Client: The target is the ATP-dependent RNA helicase HrpB C-terminal domain-containing protein, from bacteria.

Target sequence: MCEVLWGMLSYGQQQEVRSIAPSHITVPAGSEIRLEYRLGTEAPVLRVRLQECFGLADTPAVDRGRRPVLMELLSPGFKPVQLTSDLRSFWSGTYFEVRKELRRRYPKHSWPENPLEAEAVRGVQKRR

Starting minibinder: DDDDFDDEDLKELLKEFAKLLEKYMKDEHLKNRLLFMIRLALKRDNPSDKKLLKRIFKKMFPREYRRFKRRLRRRRQ

Folding the sequences together gives this model.
Amino acid sequence: MCEVLWGMLSYGQQQEVRSIAPSHITVPAGSEIRLEYRLGTEAPVLRVRLQECFGLADTPAVDRGRRPVLMELLSPGFKPVQLTSDLRSFWSGTYFEVRKELRRRYPKHSWPENPLEAEAVRGVQKRR
Amino acid sequence: DDDDFDDEDLKELLKEFAKLLEKYMKDEHLKNRLLFMIRLALKRDNPSDKKLLKRIFKKMFPREYRRFKRRLRRRRQ
């Protein structure tokens, strides 16, 4: 019979497991997002809204930093927009194409021209 | 703990651990995290990661771990 208690591991063992296969990643907007470990993929998937990633220059990684996650970037409505394991490349190219569409569909959200200097948010940009 | 398996026995041990996880682990997320770690350890052939997973196997499935050890000793005799 299997008995699984995370507390059975020493603190050091827990830290080793987290360094290789973390359960969550925190993104710039502050959300702690559960990684999806899928059978048959080389990396887990991080499903996160695009606006929560403003300011994030590089793809988060697992396996002690050696394996970038596969990012499934979502619209504010949680619909898939883009799949990438190279966030830096995405910001320099494809982001501007999807920005045009996102500005039309989500006009109350901020879609900055320089996403790396923008504040990451969970919702619409407040008006003053 | 001090069980000192050679590399081929560690690989066999990790494959047994994966089978037990598939059969008995109800927590799908923890299961998939551990299976991911096992796949990495077998692919990269990293001794320290295999030894970490051996210790986790022993803690999670102590009866099956003892059964595995008995099976290995019989084959070597």

Every structure and binding outcome here comes from computation, not measurement. What happens on changing the binder's methionine 37 to glutamate?

Consultant: The predicted effect is strongly negative. Met37, on the binder's second helix, rests against the target's Val17, Ile20 and Ala21, and with glutamate the model cannot place the binder with confidence. Burying a charge on that nonpolar patch is probably costly. The starting design remains the reference, meaning the best design so far, on which each variant is built.

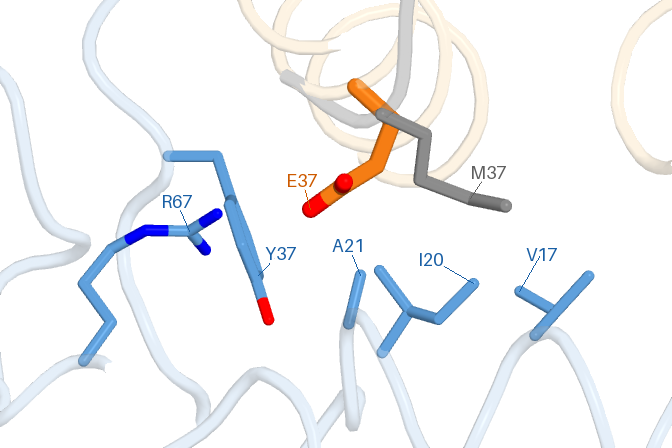
Methionine 37 to glutamate, with the old side chain gray, the new one orange and target residues, including Val17, Ile20 and Ala21, blue. Here and below, any dashes link polar atoms that lie close in one sampled model; only those that persist from model to model count as bonds in the text.

Client: What about arginine 33 to alanine, on the same helix?

Consultant: This variant is far less likely to bind, by the model. Arginine hydrogen-bonds to the backbone of the target's Ala21 and lies against Ala21, Ser23 and Tyr37. Alanine reaches only Tyr37, and the binder's Leu30 also loses the target's Trp6. New contacts with the target's Leu39 do not compensate, suggesting that the long, hydrogen-bonding side chain is an anchor.

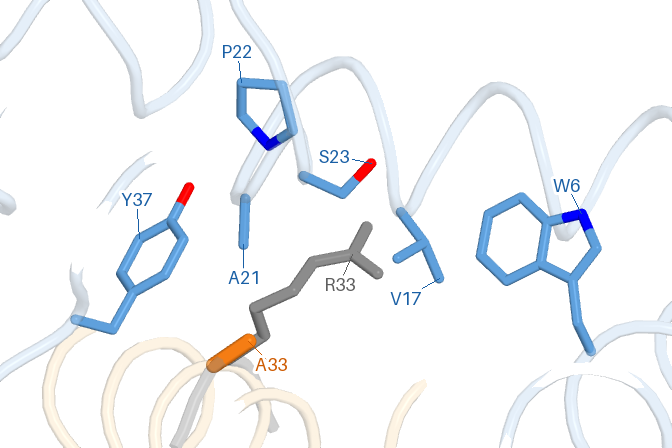
Arginine 33 to alanine, with the target's Ala21, Ser23 and Tyr37.

Client: And tyrosine 24 to glutamate?

Consultant: The predicted effect is neutral. Neither residue at this position in the binder's first helix holds a steady contact with the target, which probably explains why exchanging a ring for a charge matters so little.

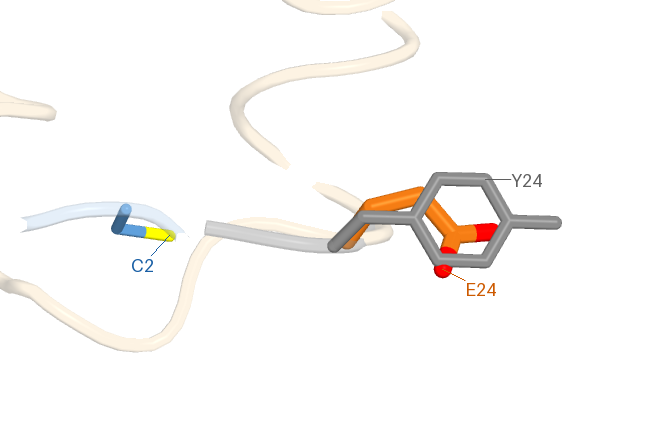
Tyrosine 24 to glutamate, with the target's Cys2.

Client: How does methionine 60 to lysine fare?

Consultant: It is about as likely to bind as the reference, by the model. Met60, in the binder's third helix, has no lasting target contact in the starting design, while lysine reaches the target's Leu5. Elsewhere, the binder's Lys59 loses a hydrogen bond to the target's Gln13, among other shifts, so gains and losses may cancel.

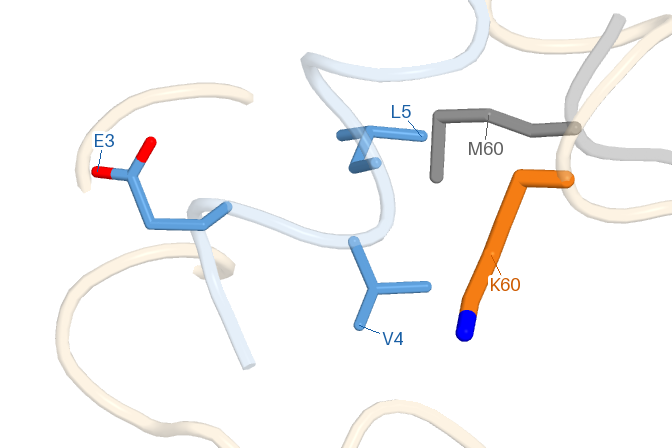
Methionine 60 to lysine, with the target's Glu3, Val4 and Leu5.

Client: Next door, what does lysine 59 to arginine do?

Consultant: Predicted binding is essentially unchanged. Both side chains touch the target's Met8 and hydrogen-bond to its backbone. Arginine gives up lysine's bond to the target's Gln13 but meets Leu9, apparently an even trade between long, positive residues.

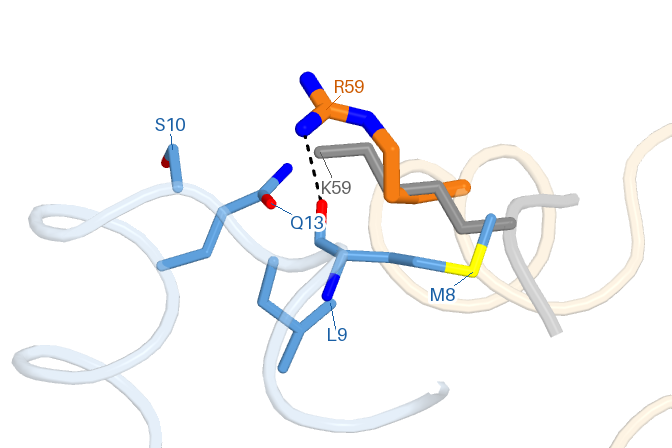
Lysine 59 to arginine, with the target's Met8, Leu9 and Gln13.

Client: What about asparagine 32 to aspartate, in the second helix?

Consultant: The predicted effect is positive, and this variant becomes the reference. Aspartate stays against the target's Tyr37 but, lacking the amide's hydrogen donor, loses the bond to that residue's backbone. The binder's Arg39 gains contact with the target's Leu39, while the binder's His29 loses a hydrogen bond to the target's Arg34. These contacts do not readily explain the improvement.

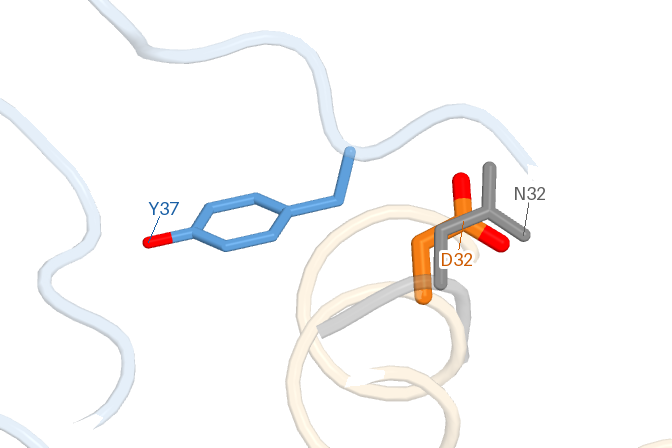
Asparagine 32 to aspartate, with the target's Tyr37.

Client: With Asp32 carried forward, what comes of aspartate 49 to valine?

Consultant: The model sees no real change in the likelihood of binding. Asp49, in the binder's third helix, forms a salt bridge with the target's Arg64 but also sits near the target's like-charged Asp63. Valine only grazes the target's Ile20. Removing an attraction and a repulsion together may leave the balance intact.

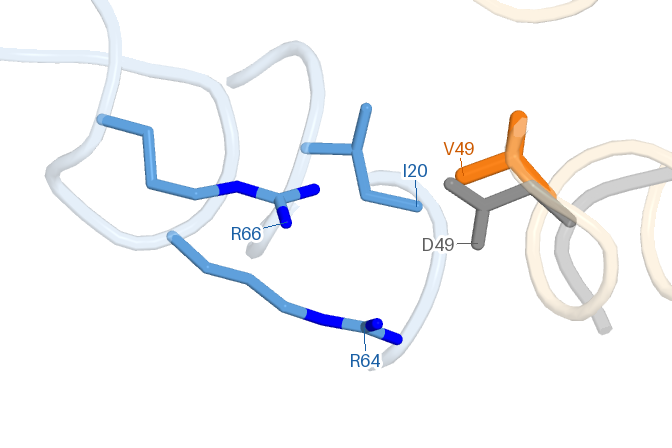
Aspartate 49 to valine, with the target's Ile20, Arg64 and Arg66.

Client: And its neighbor, serine 48 to arginine?

Consultant: This replacement is neutral in the prediction. Serine has no stable target contact, whereas arginine forms a salt bridge with the target's Glu16. It also lies against the target's Arg64, and that closeness of positive charges may offset the bridge.

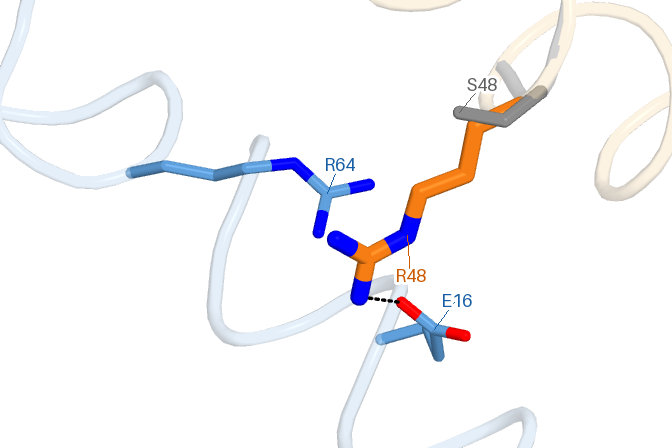
Serine 48 to arginine, with the target's Glu16 and Arg64.

Client: What does the model make of arginine 33 to tyrosine?

Consultant: Binding becomes much less likely, by the model. No reliable arrangement of the complex emerges to replace the one in which arginine meets the target's Ala21, Ser23 and Tyr37. Tyrosine offers bulk and a hydroxyl, but its rigid ring presumably cannot reproduce arginine's flexible reach to the Ala21 backbone.

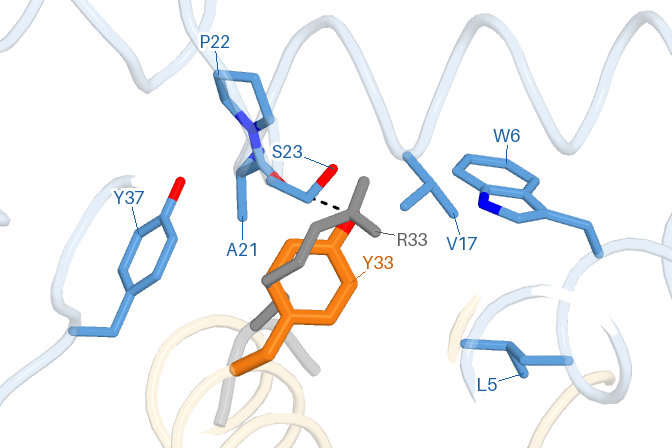
Arginine 33 to tyrosine, with the target's Ala21, Pro22, Ser23 and Tyr37.

Client: How about proline 62 to methionine?

Consultant: The predicted effect is negligible. In the binder's fourth helix, neither residue engages the target steadily. Elsewhere, the binder's Asp27 picks up the target's Cys2 and the binder's Lys59 loses its bond to the target's Met8 backbone, with no evident net consequence.

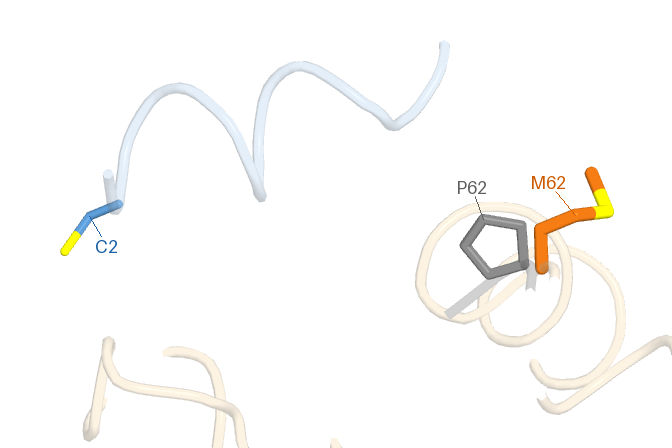
Proline 62 to methionine, with the target's Cys2.

Client: And arginine 33 to phenylalanine?

Consultant: Here the predicted effect is sharply negative. The model finds no convincing placement for the binder, and phenylalanine's side chain cannot donate a hydrogen bond to the target's Ala21 backbone. Since alanine and both rings fare badly, size alone seems insufficient: arginine's shape, hydrogen bonding or charge probably matters.

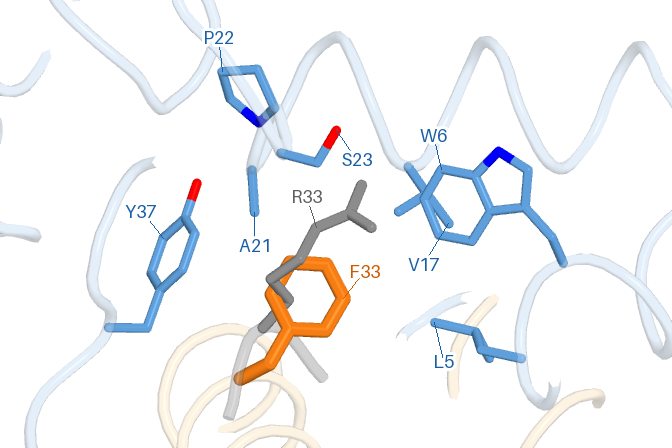
Arginine 33 to phenylalanine, with the target's Ala21, Ser23 and Tyr37.

Client: What happens with phenylalanine 36 to arginine?

Consultant: That makes the design far less likely to bind, by the model. Phe36, on the binder's second helix, nestles among the target's Ala21, Tyr37, Pro44, Val62 and Arg67. Arginine keeps Tyr37 and hydrogen-bonds to the backbone of the target's Thr41 and Glu42, but it leaves Ala21, Pro44 and Val62 and brings positive charge near Arg67. The new bonds apparently cannot repay the loss of a ring in this largely nonpolar pocket.

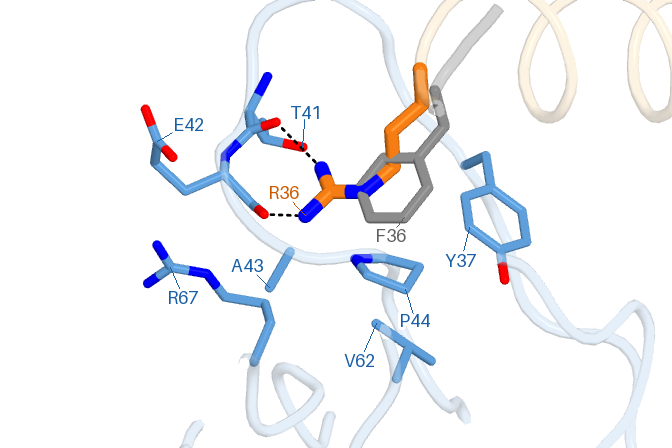
Phenylalanine 36 to arginine, with the target's Tyr37, Thr41, Glu42, Pro44, Val62 and Arg67.

Client: What about reversing a charge, lysine 59 to glutamate?

Consultant: The predicted likelihood of binding holds steady. Lysine's hydrogen bond to the target's Met8 backbone disappears, and glutamate merely brushes Met8, Leu9 and Gln13. That bond, and the positive charge, therefore seem dispensable.

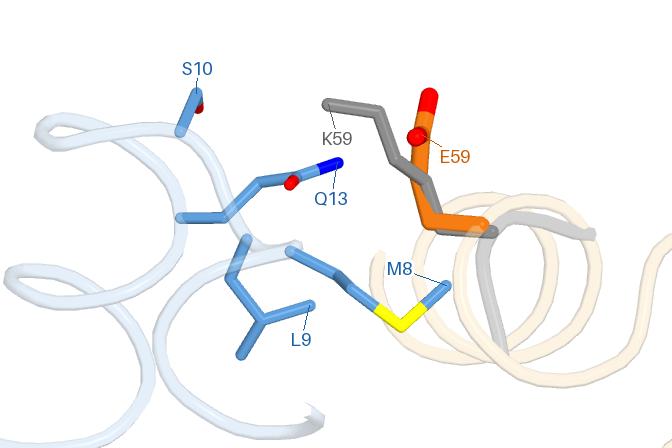
Lysine 59 to glutamate, with the target's Met8, Leu9 and Gln13.

Client: And arginine 39 to tyrosine, in the second helix?

Consultant: By the model, it is neither more nor less likely to bind. Arginine leans on the target's Leu39. Tyrosine instead lies along the target's Gly40, Thr41 and Glu42 and hydrogen-bonds to the Gly40 backbone. The added contact with this loop brings no apparent advantage.

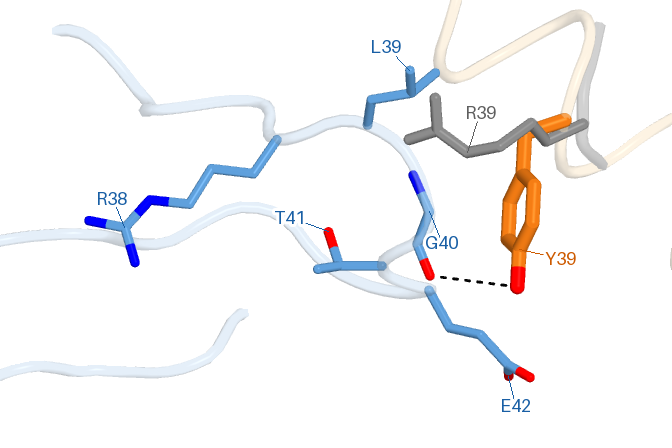
Arginine 39 to tyrosine, with the target's Leu39, Gly40, Thr41 and Glu42.

Client: How does methionine 60 to tryptophan turn out?

Consultant: This variant is more likely to bind, by the model, and takes over as the reference. In the Asp32 design, methionine touches the target's Val4 and Leu9. Tryptophan spreads across the target's Leu5, Met8 and Leu9 and hydrogen-bonds to the Leu5 backbone. A broad ring with its own hydrogen donor plausibly suits this nonpolar stretch, where lysine reached only Leu5 and brought no gain.

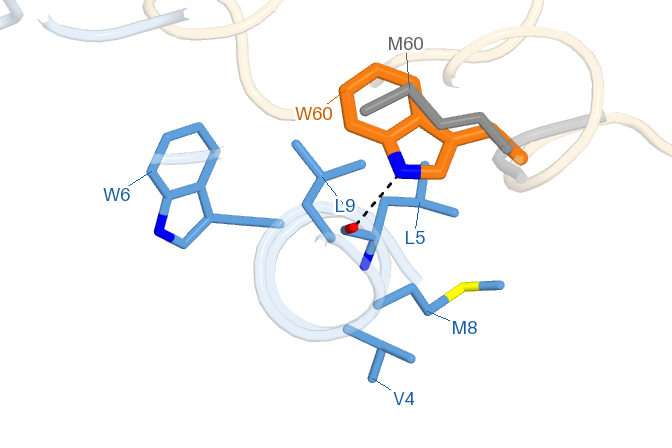
Methionine 60 to tryptophan, with the target's Val4, Leu5, Met8 and Leu9.

Client: With Asp32 and Trp60 both in place, what does methionine 37 to glutamate do?

Consultant: The predicted effect is again heavily negative. This time a complex is modelled, but glutamate retains only the target's Ile20, losing Val17 and Ala21, and the binder's His29 shifts its contacts. The gains at other positions do not appear to make a charge acceptable on this patch.

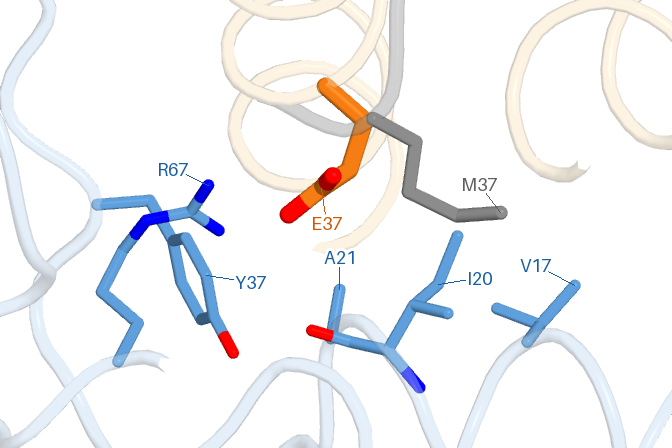
Methionine 37 to glutamate, with the target's Val17, Ile20 and Ala21.

Client: What about lysine 26 to leucine?

Consultant: It makes little difference to predicted binding. Lys26, in the loop before the binder's second helix, only skims the target's Cys2, and leucine makes no persistent contact. A nonpolar side chain seems to find nothing to grip here.

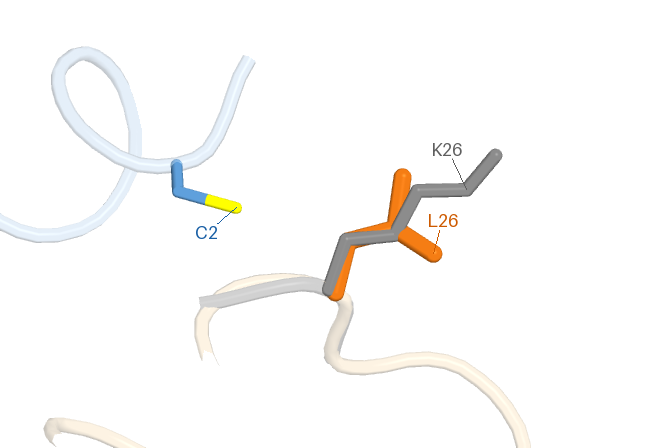
Lysine 26 to leucine, with the target's Cys2.

Client: And arginine 39 to serine?

Consultant: The result is level with the reference, by the model. The short serine loses the target's Leu39, and the binder's Phe36 slips away from the target's Ala21. With arginine, tyrosine and serine all performing alike, this position probably contributes little.

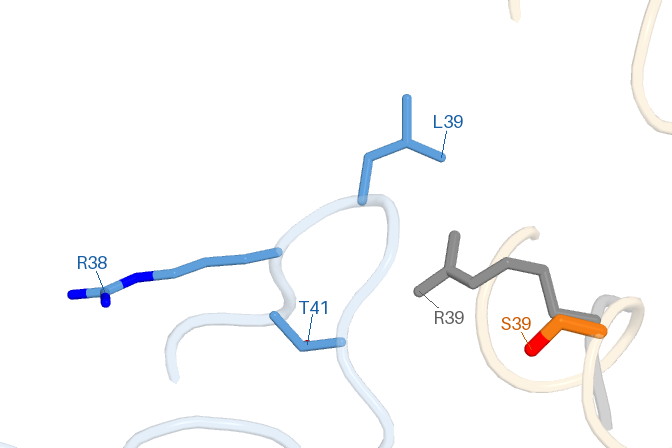
Arginine 39 to serine, with the target's Arg38, Leu39 and Thr41.

Client: How does lysine 59 to arginine fare beside Trp60?

Consultant: Once more the predicted effect is neutral. Arginine keeps the hydrogen bond to the target's Met8 backbone and rests on that residue, but drops the bond to Gln13. The binder's Lys43 also loses its salt bridge with the target's Glu42, which suggests that this pairing is not essential.

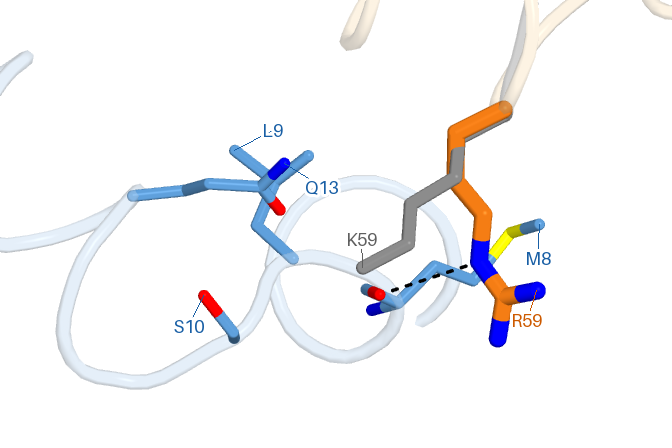
Lysine 59 to arginine, with the target's Met8, Leu9 and Gln13.

Client: Which design comes out best overall?

Consultant: The one carrying asparagine 32 to aspartate and methionine 60 to tryptophan. It is more likely to bind than the starting design, by the model, and its interface is predicted with confidence.

Final sequence: DDDDFDDEDLKELLKEFAKLLEKYMKDEHLKDRLLFMIRLALKRDNPSDKKLLKRIFKKWFPREYRRFKRRLRRRRQ

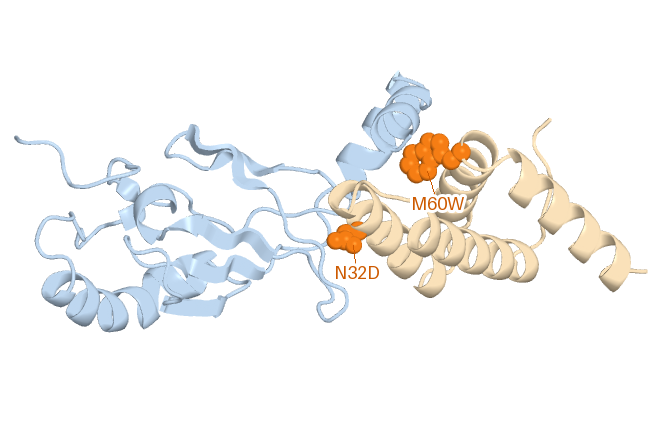
The whole final complex, with the target pale blue, the binder pale orange and the side chains that differ from the start as orange spheres.

Client: So what does this target want from a binder?

Consultant: The predictions favor an interface carried by the binder's second helix. They favor arginine at 33, reaching the target's Ala21 backbone; an aromatic ring at 36, among the target's Tyr37, Pro44 and Val62; and a nonpolar side chain such as methionine at 37, against the target's Val17, Ile20 and Ala21. In the third helix, tryptophan at 60 adds coverage of the target's Leu5, Met8 and Leu9. Aspartate is preferred to asparagine at binder position 32, though the reason is unclear.

Binder positions 24, 26, 39, 48, 49, 59 and 62 tolerate the replacements tried, and an extra salt bridge or hydrogen bond there does not by itself improve predicted binding. What the predictions advise against is shortening Arg33 or swapping it for a ring, and putting a charge in place of Phe36 or Met37.